# A minibinder for the nitrite reductase small subunit

This site on the small subunit of nitrite reductase (NADH) from Actinomycetes poses a mixed chemical problem. Nonpolar side chains lie among charged groups and exposed backbone, and a binder must cover the former without leaving the latter short of polar partners.

Target sequence: MHTAEIQLAHQGAWHTVCRYGDLLPGRGVAVLLDGEQIALFRDRAGGLYAVQNYDPFSDAYVLSRGITGSRGEVPVVFSPMYKQAFDLRTGSCLDEETAPDGTPARLLVWPVRVAPPAAR

The 89-residue starting minibinder: QKKYKFFIDPEDEEENDLWFDGMADLYGDSFKPAYKAYEKYKKTKSEKDLKKLEKAHAKFWKEIFGPYPKLKPEEYSKKGKPIDDVVNQ

In silico complex, binder last:
């Protein structure tokens, strides 16, 4: 399992970005894919999530360093700077509707998977 | 920049505890002053202790996240390597 590849869907293709063993439960990893800085998370239930690393409230690329948790059944990451919670599945901020720049408070998200077995 | 202070919801101590416990677990001794300030604020609920907490958190932020929050990490990394730590790299 820890040698299995983690892949992100981006621009119509799956891209290997790290190995499963690079993700610790509850601790994010930042990766760079085609100019996008992406925070990857593995939750305690084994769910995989990929959201933008940029925190629009702190104007900083820090979400991979955030605290994972839940609000009810919603898996979230809390910003390590100002504590806003973001839904890991949708990117929506659960605390504020609008980011400081006037846009909706929503992170970009990417589909993420464990790479399927090789065709052998 | 500092467009928002970190959020303390006085009606959700459970979530506040989760966040501060999580930060202490992740950052250890670097976060200890902020954690202690939170414990005191939690007990007293005073404006004085809230300001002390805010200062301890800002100091932690500066020590761990440094000047990096204003720059994209790829501006420090010239190659497309995974970035395990987007602060102080």
């Amino acid at each position: 399992m820890h040698t299995a590849e983690i892949q992100l869907a981006h621009q119509g293709a799956w891209h290997t970005v790290c190995r499963y063993g690079d993700l610790l439960p509850g601790r994010g990893v930042a990766v760079l894919l085609d100019g996008e800085q992406i925070a990857l998370f593995r939750d305690r239930a084994g769910g995989l999530y990929a959201v933008q690393n940029y925190d629009p409230f702190s104007d900083a690329y820090v979400l991979s360093r955030g605290i994972t948790g839940s609000r009810g059944e919603v898996p979230v990451v809390f910003s390590p700077m100002y504590k806003q919670a973001f839904d890991l599945r949708t990117g929506s901020c659960l605390d504020e509707e609008t980011a400081p720049d006037g846009t909706p408070a929503r992170l970009l998200v990417w589909p993420v998977r464990v790479a399927p077995p090789a065709a052998r | 920049q500092k467009k928002y202070k970190f959020f303390i919801d006085p009606e959700d101590e459970e979530e506040n505890d989760l966040w501060f416990d999580g930060m202490a677990d992740l950052y250890g001794d670097s976060f200890k002053p902020a954690y202690k300030a939170y414990e005191k604020y939690k007990k007293t609920k005073s404006e004085k202790d809230l300001k002390k907490l805010e200062k301890a958190h800002a100091k932690f932020w500066k020590e761990i996240f440094g000047p990096y929050p204003k720059l994209k990490p790829e501006e420090y990394s010239k190659k497309g390597k995974p970035i395990d730590d987007v602060v102080n790299q």

All structures and binding effects here are predicted by computation, and none is measured.

## Pro82Leu

Binder Pro82, in the C-terminal loop, grazes target Val17, Ala30 and Val31. The calculation is indifferent to leucine, so proline stays. The leucine rests against target Cys18, Asp22 and Val29, but this extra packing brings no evident benefit.

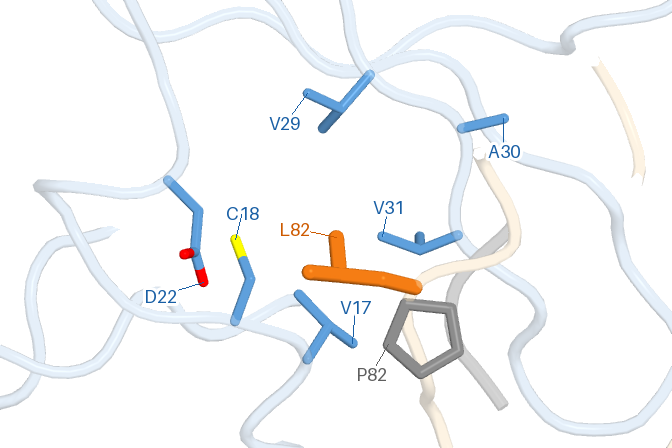
Pro82Leu, with the old side chain gray, the new one orange, and target residues including Cys18, Asp22 and Val29 blue. The close-ups each come from a single predicted structure, whose polar contacts are dashed; some don't hold up in repeat predictions, and the text doesn't count them.

## Lys2Arg + Asn16Met + Leu18Ile

In the binder's first helix, Asn16 hydrogen-bonds to target Lys83 and Leu18 brushes target Ile67 and Phe78; loop residue Lys2 has no steady partner. The variant is strongly disfavored and cannot be placed reliably. Losing the asparagine's hydrogen bond is one possible cause.

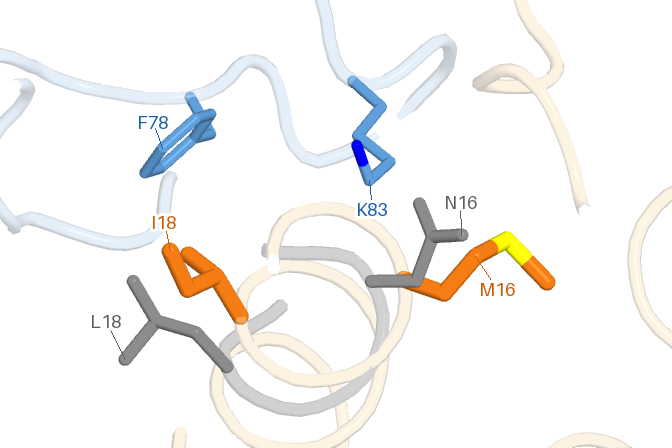
Leu18Ile and Asn16Met, overlaid on the earlier pose, near target Phe78 and Lys83.

## Phe7Asn + Asn16Val + Lys81Ser

Binder loop residues Phe7, grazing target Tyr82 and Lys83, and Lys81, grazing target Leu32, change along with Asn16, the partner of target Lys83. The calculation strongly disfavors the set and finds no convincing arrangement. Valine lacks the amide and suits helices poorly, though its share is not isolated.

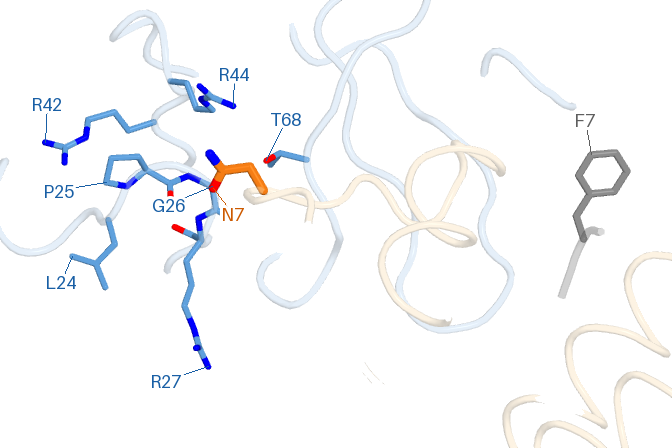
Phe7Asn, overlaid on the earlier pose, with target Arg27, Arg42 and Arg44.

## Leu18Val + Trp19Asp + Ile83Tyr

Binder Trp19, in the first helix, lies against target Ile67, Phe78, Pro80 and Lys83 and hydrogen-bonds to the Ser79 backbone. Its neighbor Leu18 skims that patch, while loop residue Ile83 pairs backbones with target Ala30. Replacing all three is heavily disfavored, leaving the complex uncertain. Aspartate probably puts charge where an aromatic ring covers nonpolar surface.

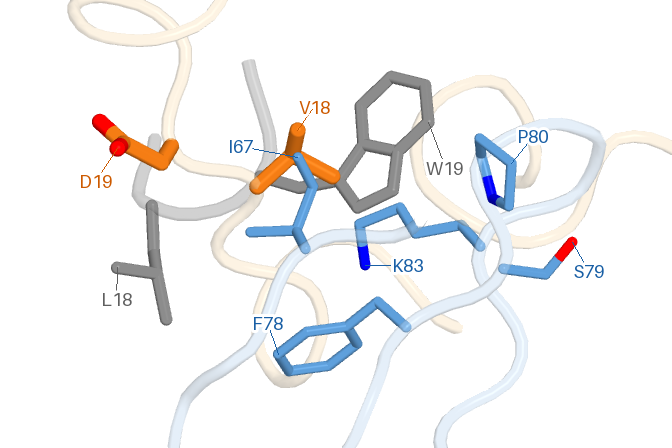
Trp19Asp and Leu18Val, overlaid on the earlier pose, near target Ile67, Phe78 and Pro80.

## Lys5Arg + Glu15Tyr

Glu15, in the binder's first helix, forms salt bridges with target Arg71 and Lys83 and touches Phe78; loop residue Lys5 grazes target Tyr82. This pair is strongly disfavored, with no dependable placement. Neutral tyrosine cannot replace those salt bridges, which is the likely cost.

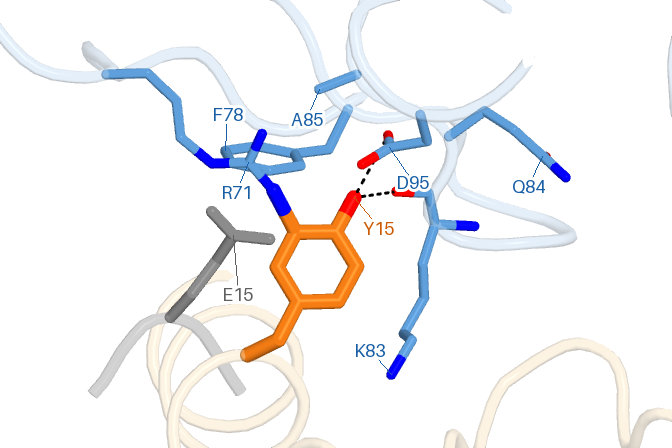
Glu15Tyr beside target Arg71, Phe78 and Lys83.

## His57Trp

His57, in the binder's third helix, packs against target Met81 and hydrogen-bonds to its backbone. Tryptophan is disfavored by the calculation, and the binding geometry becomes uncertain. Presumably the larger ring cannot make the same bond in the available space.

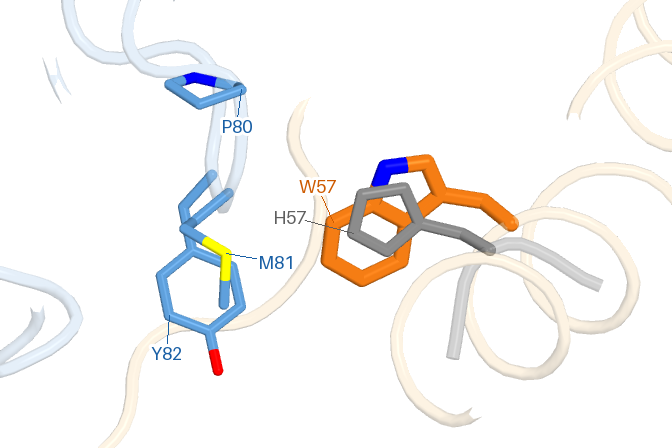
His57Trp beside target Pro80, Met81 and Tyr82.

## Phe7Asn + Tyr76Leu

Binder Phe7 only skims target Tyr82 and Lys83, and Tyr76, in the binder's fourth helix, has no steady contact. The calculation strongly favors this pair, which becomes the working design.

Asn7 hydrogen-bonds to the target's Tyr82 and Lys83 backbones and to Asp95, while Leu76 meets target Gln37. Elsewhere, binder Asp84 gains a hydrogen bond to target Ser64, and binder Pro69 stops packing against target Ala60. A small amide plausibly suits the polar edge better than a phenyl ring, but neither mutation is tested alone. The earlier setback involving Phe7Asn may therefore reflect its companions.

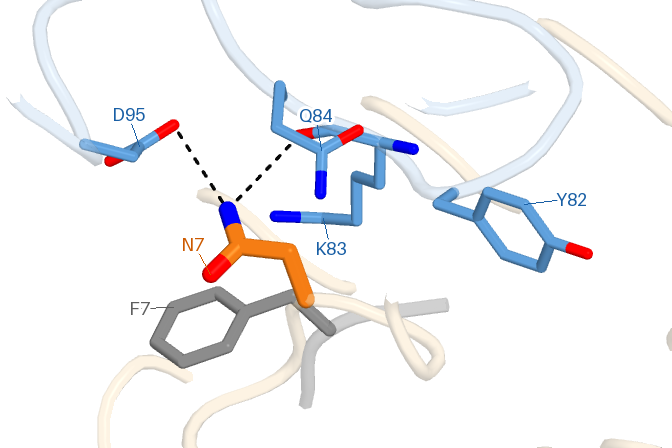
Phe7Asn among target Tyr82, Lys83, Gln84 and Asp95.

## Pro73Gln

Pro73, in the binder's fourth helix, contacts target Gly35, Gln37 and Tyr61. Glutamine makes essentially no difference and is not kept. It retains only the Gly35 contact, perhaps offset by new hydrogen bonds from the binder's tail to the target's Ala30 and Leu32 backbones.

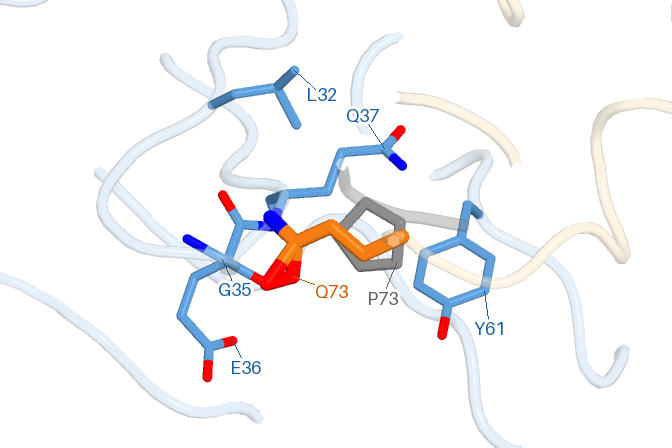
Pro73Gln near target Gly35, Gln37 and Tyr61.

## Asn16Ser + Ile64Leu + Asp84Lys

Binder loop residue Asp84 hydrogen-bonds to target Ser64 and forms a salt bridge with Arg65. The binder's helical Asn16 and Ile64 graze target Lys83 and Arg65, respectively. Together the mutations are strongly disfavored. Ser16 keeps its glancing contact, but Leu64 and Lys84 have no steady partners. Charge reversal beside the arginine is a reasonable suspect.

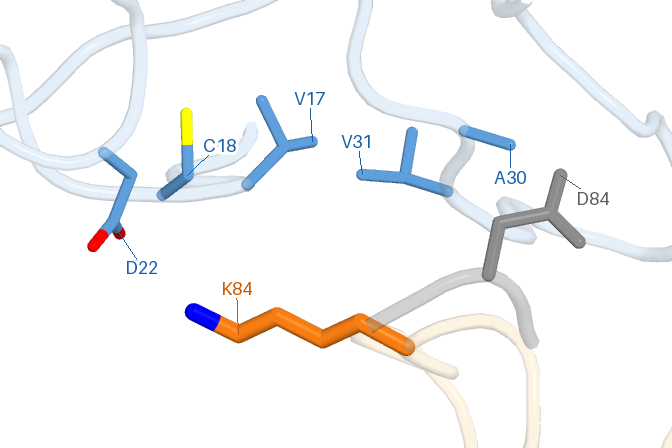
Asp84Lys, with the old binder overlaid on the new pose, near target Cys18, Asp22 and Ala30.

## Phe6Leu

Phe6, in the binder's N-terminal loop, leans on target Tyr82. Leucine is neither favored nor disfavored, so the working design stands. It reaches the same tyrosine, suggesting that this contact needs no aromatic ring.

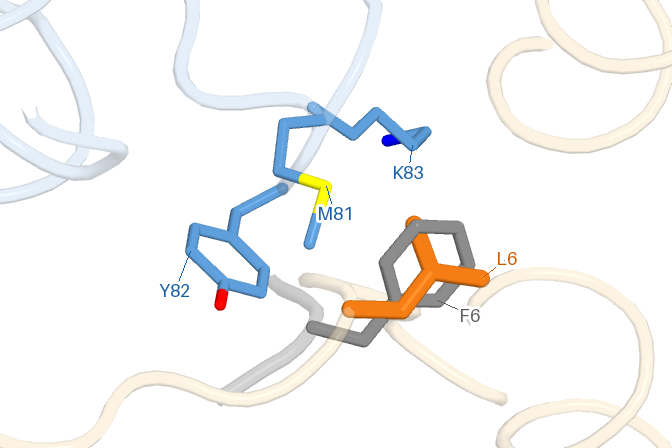
Phe6Leu beside target Met81, Tyr82 and Lys83.

## Asn7Asp + Ile83Lys + Asp84Tyr

In the binder's loops, Asn7 bonds to target Tyr82, Lys83 and Asp95, Ile83 grazes target Ala30, and Asp84 engages target Ser64 and Arg65. The calculation heavily disfavors this variant. Asp7 and Tyr84 hold no steady contacts, and the new lysine merely brushes target Leu32. Repulsion from target Asp95 and the missing salt bridge could both contribute.

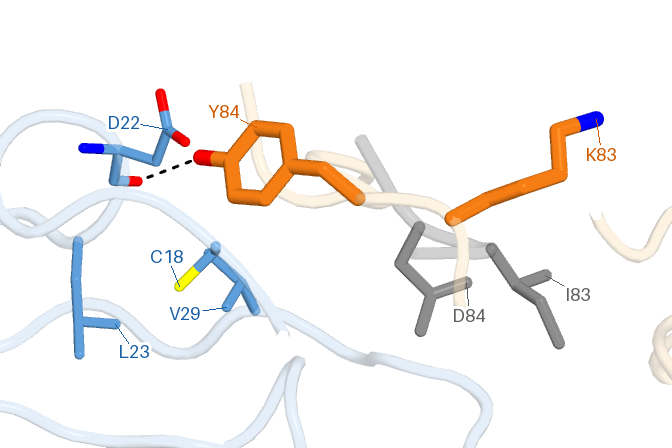
Asp84Tyr and Ile83Lys, with the old binder overlaid on the new pose, near target Cys18, Asp22 and Val29.

## Trp19Glu + Gly22Met + Ser77Val

Binder Trp19 covers the patch around target Phe78, nearby Gly22 skims target Ile67, and Ser77, in the fourth helix, skims target Leu32. The combination is strongly disfavored and yields no trustworthy complex. As with aspartate, an acid at position 19 seems ill suited, although the accompanying mutations may also matter.

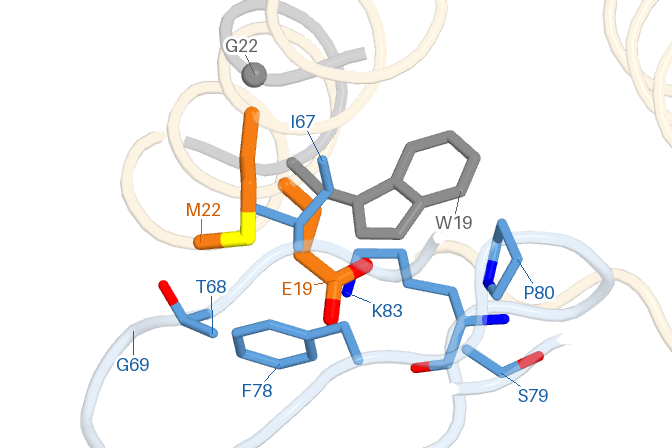
Trp19Glu and Gly22Met, overlaid on the earlier pose, near target Ile67, Phe78 and Pro80.

## Phe6Leu + Pro69Lys + Asp85Ile

Binder Phe6 touches target Tyr82, Pro69 in the third helix pairs backbones with target Tyr61, and tail residue Asp85 now lacks a steady partner. The calculation favors this variant, and all three mutations enter the working design.

The binder shifts. Its Ile85 packs against target Cys18, Val29 and Val31 and pairs backbones with Ala30 and Leu32. Binder Lys69 hydrogen-bonds to the target's Ser58 backbone, Leu6 stays on target Tyr82, and binder Asp25 gains a salt bridge with target Arg27. Isoleucine, nonpolar and comfortable in an extended chain, plausibly suits this target strand. Since Phe6Leu alone is neutral, the gain probably involves one or both of the others.

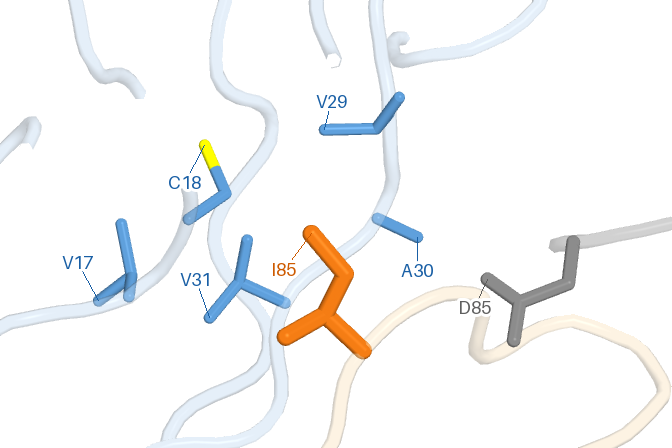
Asp85Ile, with the old binder overlaid on the new pose, near target Cys18, Val29 and Val31.

## Glu15Val + Asn16Arg + Tyr68Phe

Binder Glu15 bridges target Arg71 and Lys83, its neighbor Asn16 grazes that lysine, and Tyr68 in the third helix contacts target Val62. These changes are strongly disfavored, and no reliable placement emerges. Removing an acid and adding a base beside two positive target residues probably spoils the charge balance.

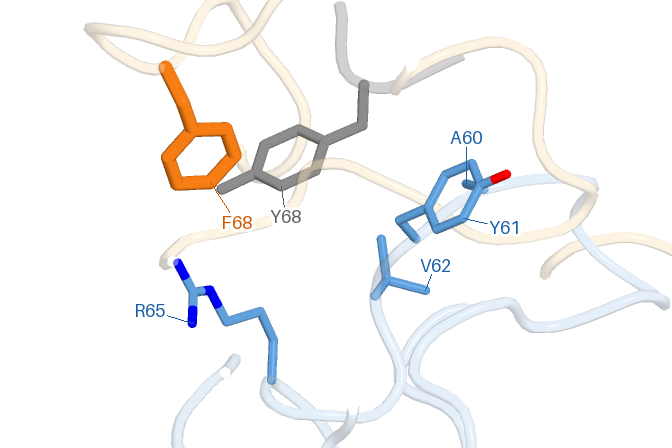
Tyr68Phe, overlaid on the earlier pose, near target Tyr61, Val62 and Arg65.

## Trp19Tyr

Binder Trp19 still covers target Ile67, Phe78, Pro80 and Lys83 and bonds to the Ser79 backbone. Tyrosine is favored by the calculation and carried forward. It keeps target Ile67, Phe78 and Lys83 but gives up Pro80 and the hydrogen bond, while binder Leu6 moves from target Tyr82 to Lys83. Given the acidic variants, aromatic cover seems to matter more than that bond. The contacts do not clearly explain the smaller ring's advantage.

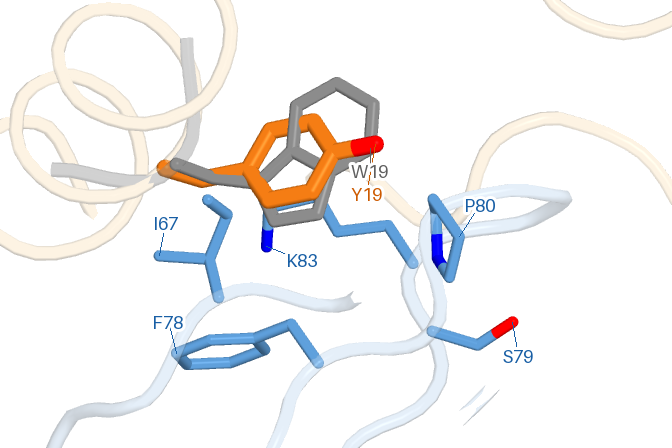
Trp19Tyr among target Ile67, Phe78, Pro80 and Lys83.

## Lys69Leu + Val86Ile + Val87Ile

Binder Lys69 bonds to the target's Ser58 backbone and touches Ala60. In the binder's tail, Val86 rests on target Leu32, and Val87 contacts target Val17 and Leu33 while pairing backbones with Leu32. The calculation disfavors this variant. Ile87 adds a backbone bond to target Asp34, but Ile86 loosens and Leu69 loses its hydrogen bond; those losses may outweigh the gain.

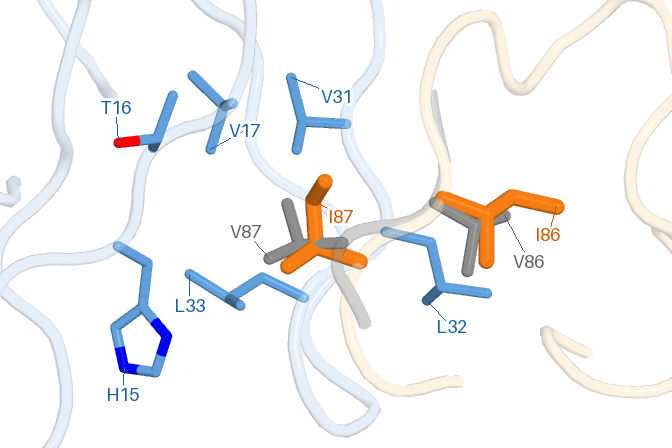
Val87Ile and Val86Ile near target Val17, Leu32 and Leu33.

## The resulting design and what the target wants

The best design overall carries Phe6Leu + Phe7Asn + Trp19Tyr + Pro69Lys + Tyr76Leu + Asp85Ile. It is strongly favored over the start, and its interface is predicted with confidence.

Final sequence: QKKYKLNIDPEDEEENDLYFDGMADLYGDSFKPAYKAYEKYKKTKSEKDLKKLEKAHAKFWKEIFGPYKKLKPEELSKKGKPIDIVVNQ

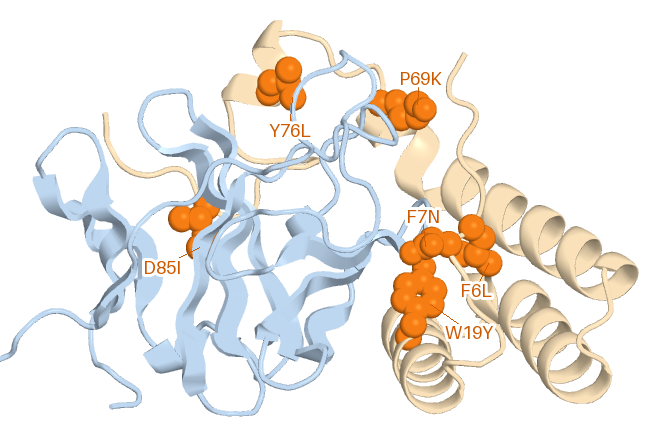
The final complex, with the target pale blue, the binder pale orange, and side chains that differ from the start as orange spheres.

The predictions favor an aromatic residue at binder position 19, preferably tyrosine, over target Ile67 and Phe78, and an acid at 15 facing target Arg71 and Lys83. They favor designs with a neutral amide at 7 beside target Asp95, and histidine over tryptophan at 57. Binder Trp61 and Phe65 also cover target Met81, though neither is varied, and position 6 accepts leucine or phenylalanine.

Further along, the favored binder has lysine at 69 reaching target backbone and leucine at 76 against target Tyr61. Its tail pairs with target Ala30 and Leu32, with aspartate at 84 meeting target Arg65 and branched nonpolar residues at 85 to 87.

The predictions argue against acids at 7 or 19, losing the acid at 15 or 84, and replacing binder Asn16, although each of these warnings rests on variants with several mutations.